Mutating a minibinder against a Holliday junction resolvase

The surface covered by the binder lay along a helix near the start of the target chain, rich in arginine and tyrosine, and extended onto neighbouring strands and loops. The target was a Holliday junction resolvase from the TACK group of archaea, and the binder was a helical protein of 65 residues.

Target sequence: MGQTPYRRGRGREYYALRILRSEGWMCCRSAASHSPVDIFAGKDGEVLLVQVKGEKGRMGRGELQRFLSWVEAFNARGEIWYFTRKGVRRVDVGGSRRSEGRGDPREGSAVRF

Starting binder sequence: SQEEKDKIMKTIEKIVDSMDVSDPEEKGDGVFLIELYEDLEEGRPVSEESLEIFASIAKEFEAKQ

A model of the two together, with the target as the first chain:
């Protein structure tokens, strides 16, 4: 039985929640199976959606488009967090980026992975 | 062995629970430990280097207790 927050592959989400809370976010894990969003977070009227991946995790194009559709539906920021040997690499993948006021999707699609 | 893996995983849980994630060095150690935990849980091979890093982190944790 997975009684601790680390079991059954949930350690990354648990740790990401702690990091977000230390940054002042009110956040929780998604309960939905097959949801592209792992964490919902809110702070000062902003919404941040997060998906966590391990070091060898890949983000397929279809998977990214599903995640971005949720980011859009929530009028949120979206981040993909890669847990690596050098730390967590947080990649901004859309939503309310600094250039979003121009409606330029090219800046969003230029985010590195 | 399974018993050794379970012991390491329990130790990781204790160490990560004690960490101050606002400290960049401890935050990074926690990320490393989480990834080691996932490798152990999934039965993936763990390098000697990873075990040495774990041992160093664990030694520092024990010294603080």
């Amino acid at each position: 039985m997975g009684q601790t927050p680390y079991r059954r592959g949930r350690g990354r989400e648990y740790y990401a929640l702690r990091i977000l809370r230390s940054e002042g976010w009110m956040c929780c894990r998604s309960a939905a199976s097959h949801s592209p969003v792992d964490i919902f977070a809110g702070k000062d009227g902003e919404v941040l959606l997060v998906q966590v991946k391990g070091e060898k995790g890949r983000m397929g194009r279809g998977e990214l488009q599903r995640f971005l559709s949720w980011v859009e539906a929530f009028n949120a920021r979206g981040e993909i967090w890669y847990f690596t040997r050098k730390g967590v690499r947080r990649v901004d993948v859309g939503g309310s980026r600094r250039s979003e006021g121009r409606g330029d999707p090219r800046e969003g699609s230029a985010v590195r992975f | 062995s399974q018993e050794e893996k379970d012991k390491i995983m329990k130790t990781i849980e204790k160490i990560v629970d004690s960490m101050d994630v606002s400290d960049p060095e401890e935050k990074g150690d926690g990320v490393f430990l989480i990834e080691l935990y996932e490798d152990l849980e999934e039965g993936r091979p763990v390098s000697e280097e990873s075990l040495e890093i774990f041992a160093s982190i664990a030694k520092e944790f024990e010294a603080k207790q």

Each mutant was made from, and compared with, the best binder so far, called the working design. All structures and changes in binding were computed, and none was measured.

According to the structural model, mutating glutamate 13 to valine decreased binding to the target. In the binder's first helix, Glu13 had hydrogen-bonded to target Thr4 and rested against both it and Tyr6. Valine, which has no polar side-chain group, kept only the tyrosine contact, and binder Asp17 lost a backbone hydrogen bond to that tyrosine. The missing polar contacts probably contributed to the decline.

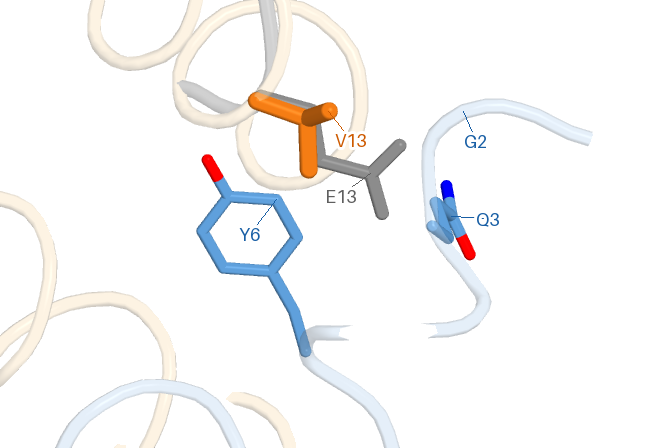
Glutamate 13 to valine, with the old binder laid onto the new pose, the old side chain gray, the new one orange, and target Gly2, Gln3 and Tyr6 blue. Only one of the repeated predictions is pictured each time, with dashes for its possible hydrogen bonds; the text goes by what most predictions agree on, which may be fewer bonds.

The binder with methionine 19 to glutamine, valine 21 to glutamate, glutamate 38 to glutamine and glutamate 41 to lysine was a far weaker predicted hit than the working design. It could not be placed reliably on the target. Binder Val21 had nestled among target Tyr15, Arg18 and Ile19, where burying a charge may be costly, and the new lysine may have repelled target Arg7. No single mutation could be blamed.

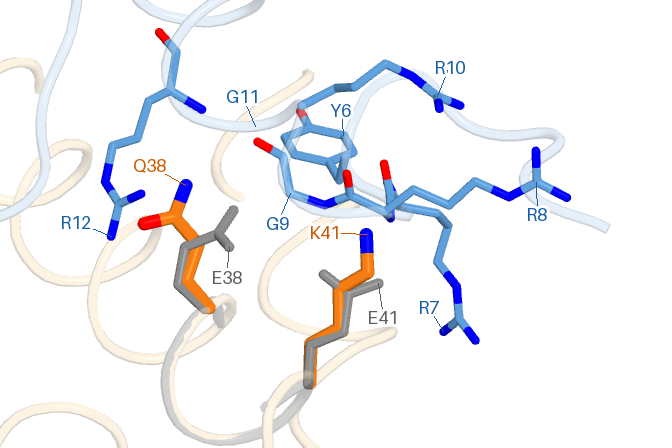
Glutamate 41 to lysine and glutamate 38 to glutamine, laid onto the earlier pose, with target Tyr6 through Arg12.

Should valine 31 to methionine be adopted, the model indicated, the target would be held far more weakly. From the binder's second helix, Val31 had fitted against target Tyr15, Phe83, Gly87 and Val88. No trustworthy complex emerged with methionine. Both residues are hydrophobic, so the longer chain was probably too large for the space.

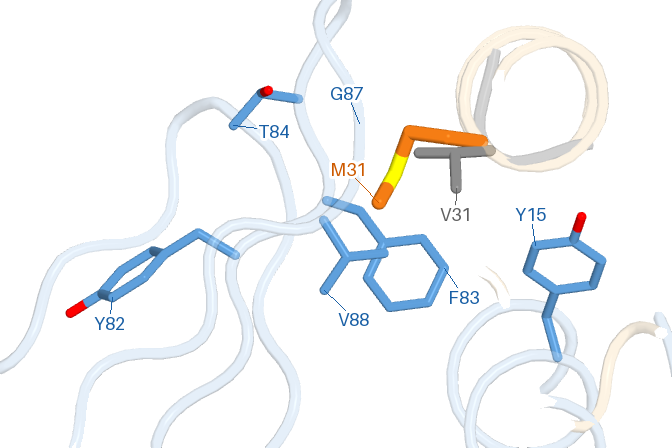
Valine 31 to methionine, laid onto the earlier pose, with target Tyr15, Phe83, Gly87 and Val88.

As a variant of the working design, the mutant with glutamate 13 to isoleucine, methionine 19 to tryptophan, valine 21 to isoleucine and isoleucine 34 to alanine was a far weaker predicted binder. Its placement was uncertain. Binder Ile34 had lain against target Tyr6, Gly11, Arg12, Tyr15 and Phe83, so alanine plausibly left a central cavity, although the other mutations may also have hurt.

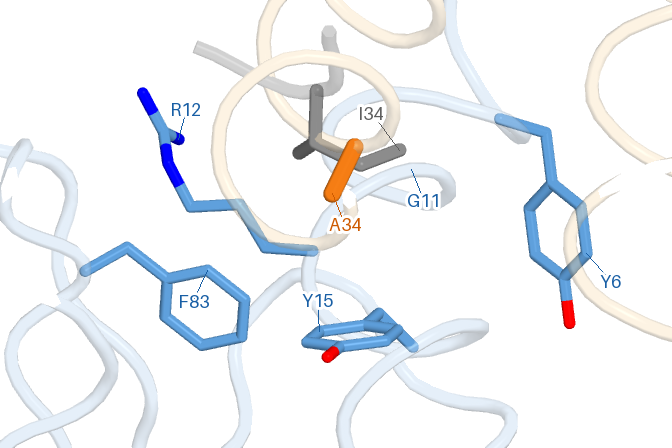
Isoleucine 34 to alanine, with target Tyr6, Gly11, Arg12, Tyr15 and Phe83.

When it came to methionine 19 to alanine, predicted binding got better, and this mutant became the working design. This binder loop residue made a backbone hydrogen bond to target Arg18 both before and after, so the contacts did not explain the gain.

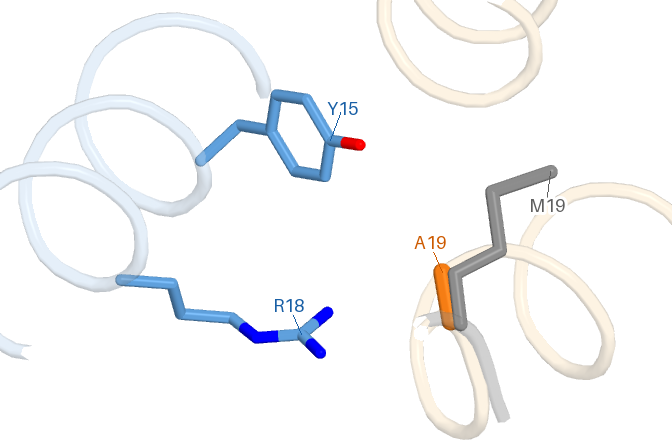
Methionine 19 to alanine, with target Tyr15 and Arg18.

In the structural model, glutamate 35 to lysine greatly decreased binding. Binder Glu35, in the second helix, had formed a salt bridge with target Arg12 and leaned on Phe83. Lysine lost both and only grazed target Glu55. Binder Glu38 took up a bridge to Arg12, but this apparently could not offset the reversed charge.

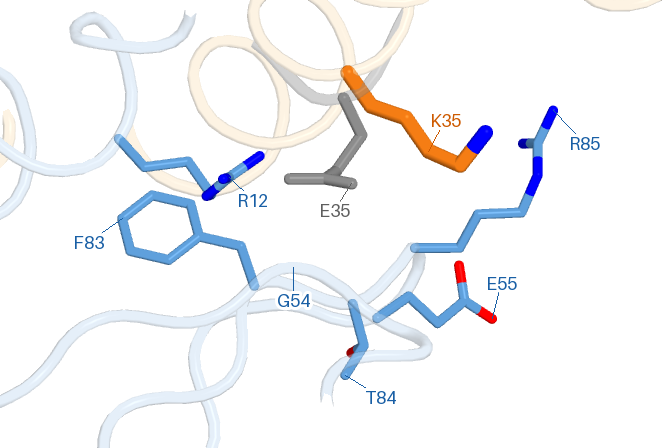
Glutamate 35 to lysine, with target Arg12, Glu55 and Phe83.

The binder with glutamate 13 to asparagine, valine 21 to histidine, tyrosine 37 to valine and aspartate 39 to tyrosine was computed to be a much weaker hit. No dependable complex was found. Binder Tyr37 had contacted target Tyr6 and Arg7, and binder Asp39 had formed a salt bridge with target Arg85, which a neutral tyrosine cannot do. The individual effects could not be separated.

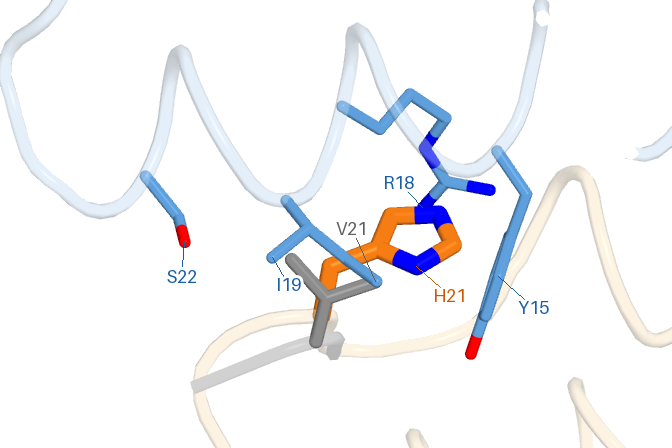
Valine 21 to histidine, laid onto the earlier pose, with target Tyr15, Arg18, Ile19 and Ser22.

Were lysine 27 to arginine adopted, the target was expected to be held about as tightly. At this position in the binder's second helix, both long, positive residues made a backbone hydrogen bond to target Tyr15 and lay along Ile19. The working design kept lysine.

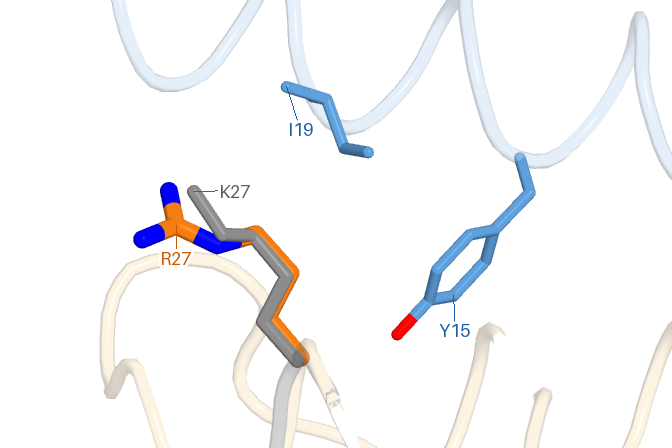
Lysine 27 to arginine, with target Tyr15 and Ile19.

The variant with glutamate 13 to asparagine, valine 16 to lysine, isoleucine 34 to serine and tyrosine 37 to glutamate was modelled as a far weaker binder. Each original residue had pressed against target Tyr6. The binder now sat differently, and none of the replacements kept a stable contact. Together they probably removed the nonpolar surface that had surrounded the tyrosine ring.

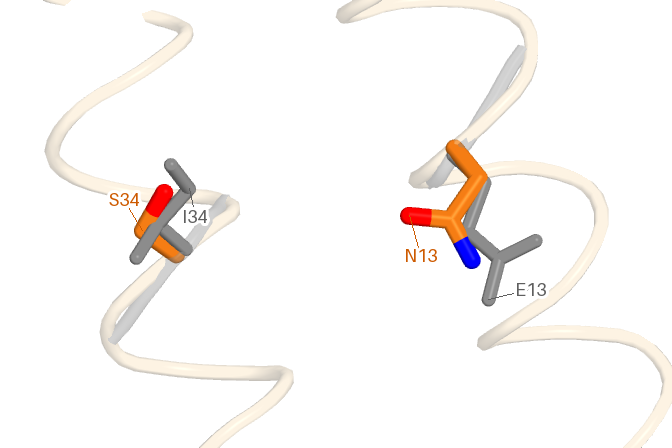
Isoleucine 34 to serine and glutamate 13 to asparagine, with the old binder laid onto the new pose and no target residue drawn.

As for glycine 28 to asparagine, predicted binding improved, and the mutation joined the working design. Binder Gly28 had made no lasting contact, whereas asparagine brushed target Lys86 and Gly87. So light a touch was only a partial explanation. Replacing a flexible glycine may also have steadied the second helix.

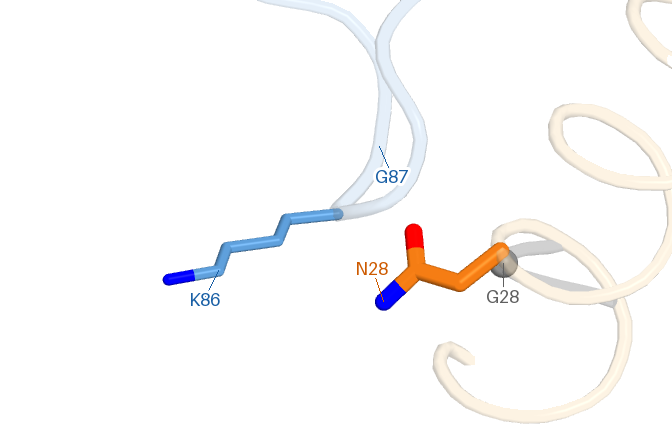
Glycine 28 to asparagine, with target Lys86 and Gly87.

According to the model, glutamate 41 to aspartate left binding essentially unaffected, and the working design stood. Late in the second helix, binder Glu41 had touched target Arg7 and hydrogen-bonded to the backbone of Arg8 and Gly9. The shorter aspartate scarcely reached Arg7 and Arg8, suggesting that these contacts contributed little.

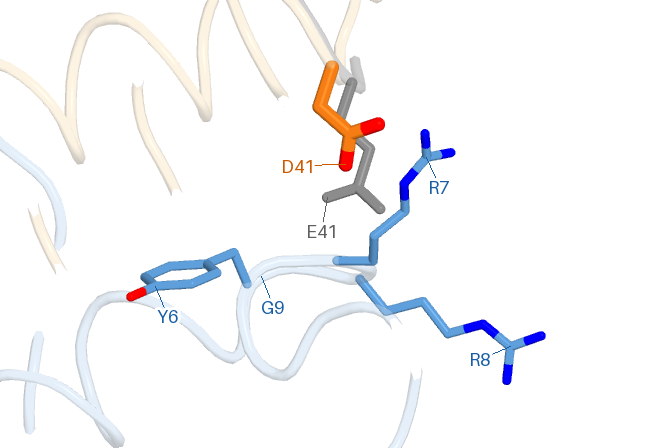
Glutamate 41 to aspartate, with target Tyr6, Arg7, Arg8 and Gly9.

The binder with aspartate 17 to lysine, glycine 30 to alanine, glutamate 38 to methionine and glutamate 41 to tyrosine was a far weaker predicted hit. It shifted on the target, and its new methionine and tyrosine both met target Tyr82. The hydrogen bonds from binder Asp17 to target Tyr6 and Tyr14 were gone. Removing several acids may have weakened attraction to the target's arginine-rich helix.

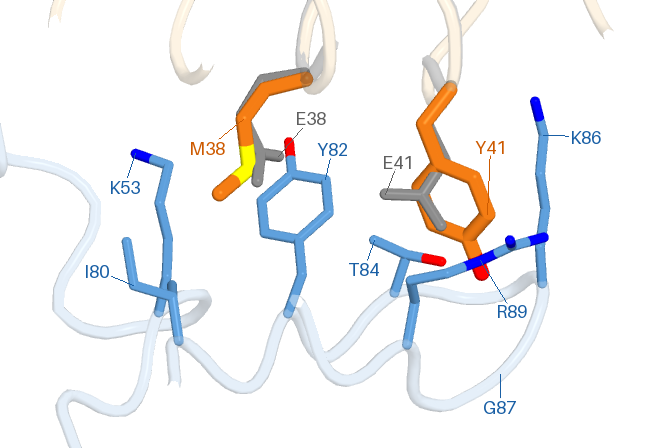
Glutamate 41 to tyrosine and glutamate 38 to methionine, with the old binder laid onto the new pose, beside target Tyr82, Thr84, Lys86 and Arg89.

Should lysine 27 to arginine, valine 31 to alanine, glutamate 41 to aspartate and serine 50 to aspartate be adopted together, the prediction was that the target would be held more tightly. All four entered the working design. Binder Arg27 now formed a salt bridge with target Glu23. In the third helix, binder Asp50 formed one with target Arg85, which serine had only skimmed. Binder Ala31 retained just the contact with target Gly87, and Asp41 had no persistent partner. The mutations at positions 27 and 41 had each been neutral alone in earlier designs, which pointed to the other two or to a joint effect, without isolating either.

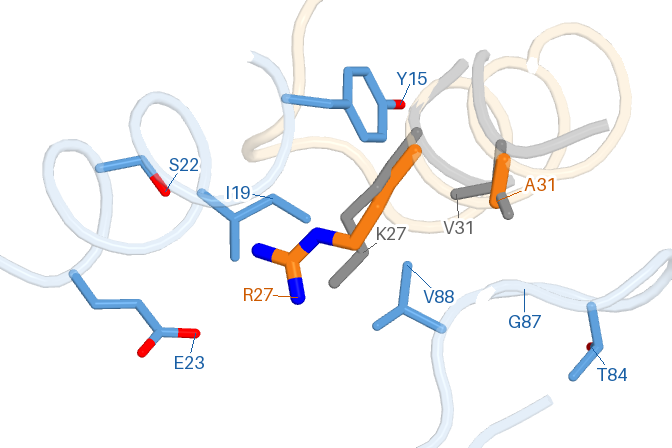
Valine 31 to alanine and lysine 27 to arginine, with target Tyr15, Ile19, Glu23 and Gly87.

As a variant of this working design, glutamate 35 to phenylalanine was a much weaker predicted binder. The ring lay against target Glu55 and Arg85, but could not replace the salt bridge to Arg12 or the hydrogen bond to the Glu55 backbone. Binder Asp39 also lost its bridge to target Arg85. As with lysine, binder Glu38 paired with target Arg12 without rescuing the mutant, so the acid's exact placement seemed to matter.

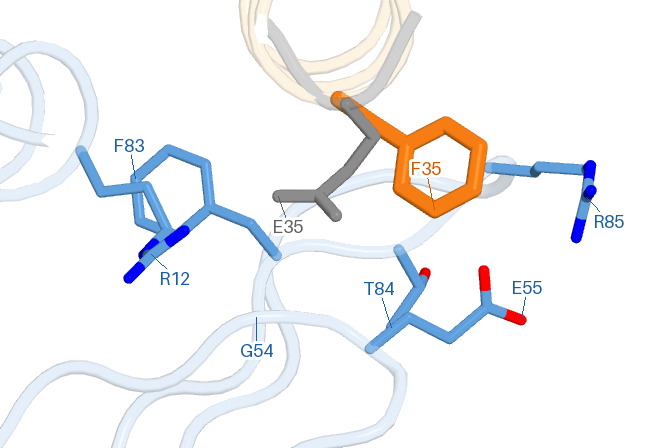
Glutamate 35 to phenylalanine, with target Arg12, Glu55, Phe83 and Arg85.

When it came to valine 16 to serine, computed binding got far worse. In the first helix, binder Val16 had touched the rings of target Tyr6 and Tyr15. Serine kept the backbone bond to target Arg18 and added a hydrogen bond to Tyr6, but lost Tyr15. The new bond was apparently a poor exchange for hydrophobic contact with both rings.

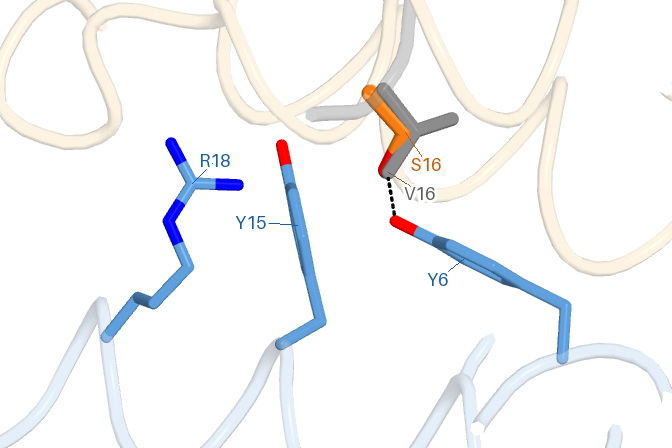
Valine 16 to serine, with target Tyr6, Tyr15 and Arg18.

According to the structural model, arginine 27 to asparagine, phenylalanine 32 to tyrosine, glutamate 35 to alanine and glutamate 38 to histidine together sharply decreased binding. The bound arrangement was left in doubt. The side chains that had formed salt bridges with target Glu23 and Arg12 were gone. The single mutants made the loss of binder Glu35 a likely contributor, though its share was unknown.

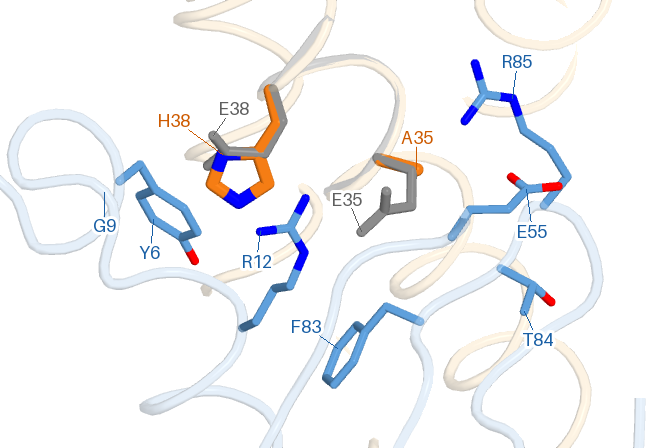
Glutamate 35 to alanine and glutamate 38 to histidine, laid onto the earlier pose, with target Gly9, Arg12, Glu55 and Phe83.

The binder with alanine 19 to glycine was predicted to be a hit comparable to the working design, which kept alanine. Glycine preserved the loop's backbone hydrogen bond to target Arg18, a bond that needs no binder side chain, although binder Asp17 lost its own bond to that arginine.

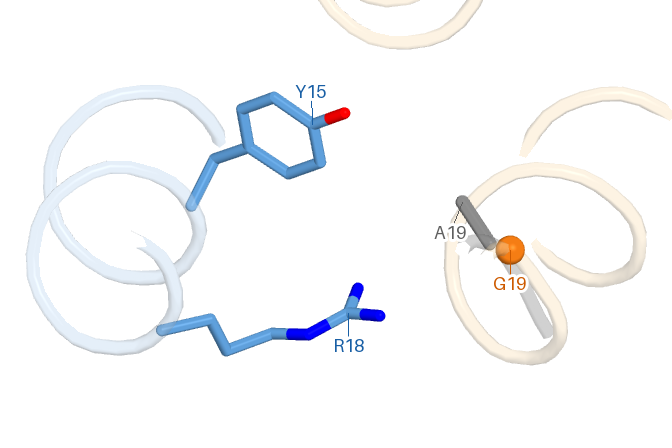
Alanine 19 to glycine, with target Tyr15 and Arg18.

Were serine 18 to alanine adopted, the model had the target held about equally tightly. At the end of the binder's first helix, either residue made only glancing contact with target Arg18, so the hydroxyl seemed to add little. Serine was retained.

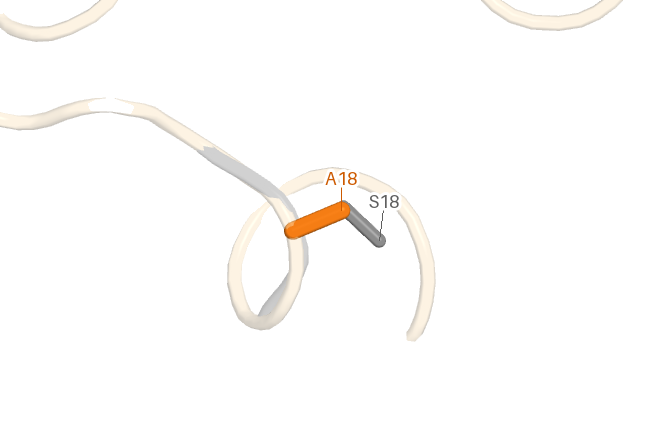
Serine 18 to alanine, with no target residue near enough to be drawn.

As a variant of the working design, tyrosine 37 to tryptophan was predicted to be about as effective a binder, and it was not carried forward. The larger ring in the second helix stayed against target Tyr6 and reached Arg7, while binder Ile34 lost contact with target Arg12. The gain and loss may have cancelled.

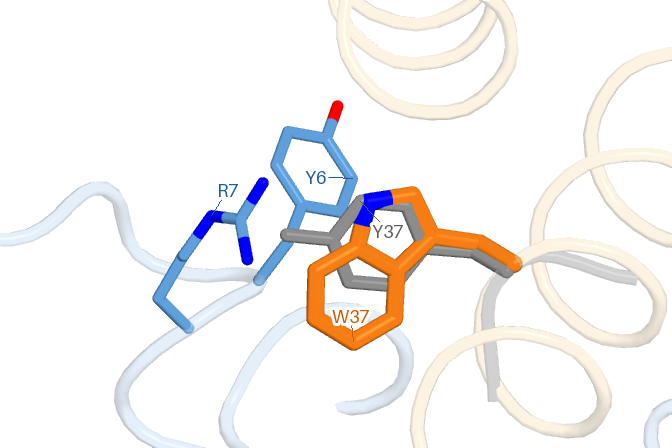
Tyrosine 37 to tryptophan, with target Tyr6 and Arg7.

The best design overall carried methionine 19 to alanine, lysine 27 to arginine, glycine 28 to asparagine, valine 31 to alanine, glutamate 41 to aspartate and serine 50 to aspartate. Its predicted binding was far better than that of the starting binder, and its interface was modelled with confidence.

Final binder sequence: SQEEKDKIMKTIEKIVDSADVSDPEERNDGAFLIELYEDLDEGRPVSEEDLEIFASIAKEFEAKQ

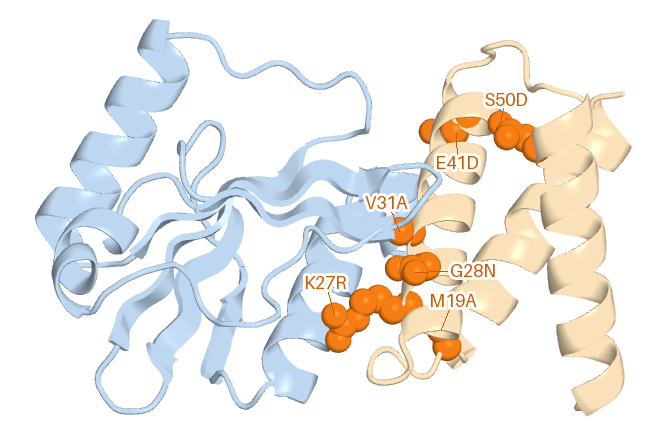
The whole final complex, with the target pale blue, the binder pale orange and the side chains that differ from the start as orange spheres.

Against this target, the predictions favored a hydrophobic centre bordered by matched charges. Single mutants gave the clearest support to a nonpolar valine at binder position 16, against target Tyr6 and Tyr15, and to glutamates at 35 and 13, facing target Arg12 and Thr4 respectively. Position 31 suited a small side chain, valine or alanine. Binder Val21 and Ile34 also appeared to carry the centre, though they were changed only in groups. At the edges, the favored design paired binder Arg27 with target Glu23, and binder Asp39 and Asp50 with target Arg85, but no mutant isolated the worth of those bridges.

The predictions also preferred alanine or glycine at binder position 19 and asparagine over glycine at 28, and they tolerated conservative swaps at 18, 37 and 41. They argued against a longer side chain at 31, a polar one at 16, valine at 13, a positive or aromatic one at 35, and replacing several central contact residues at once.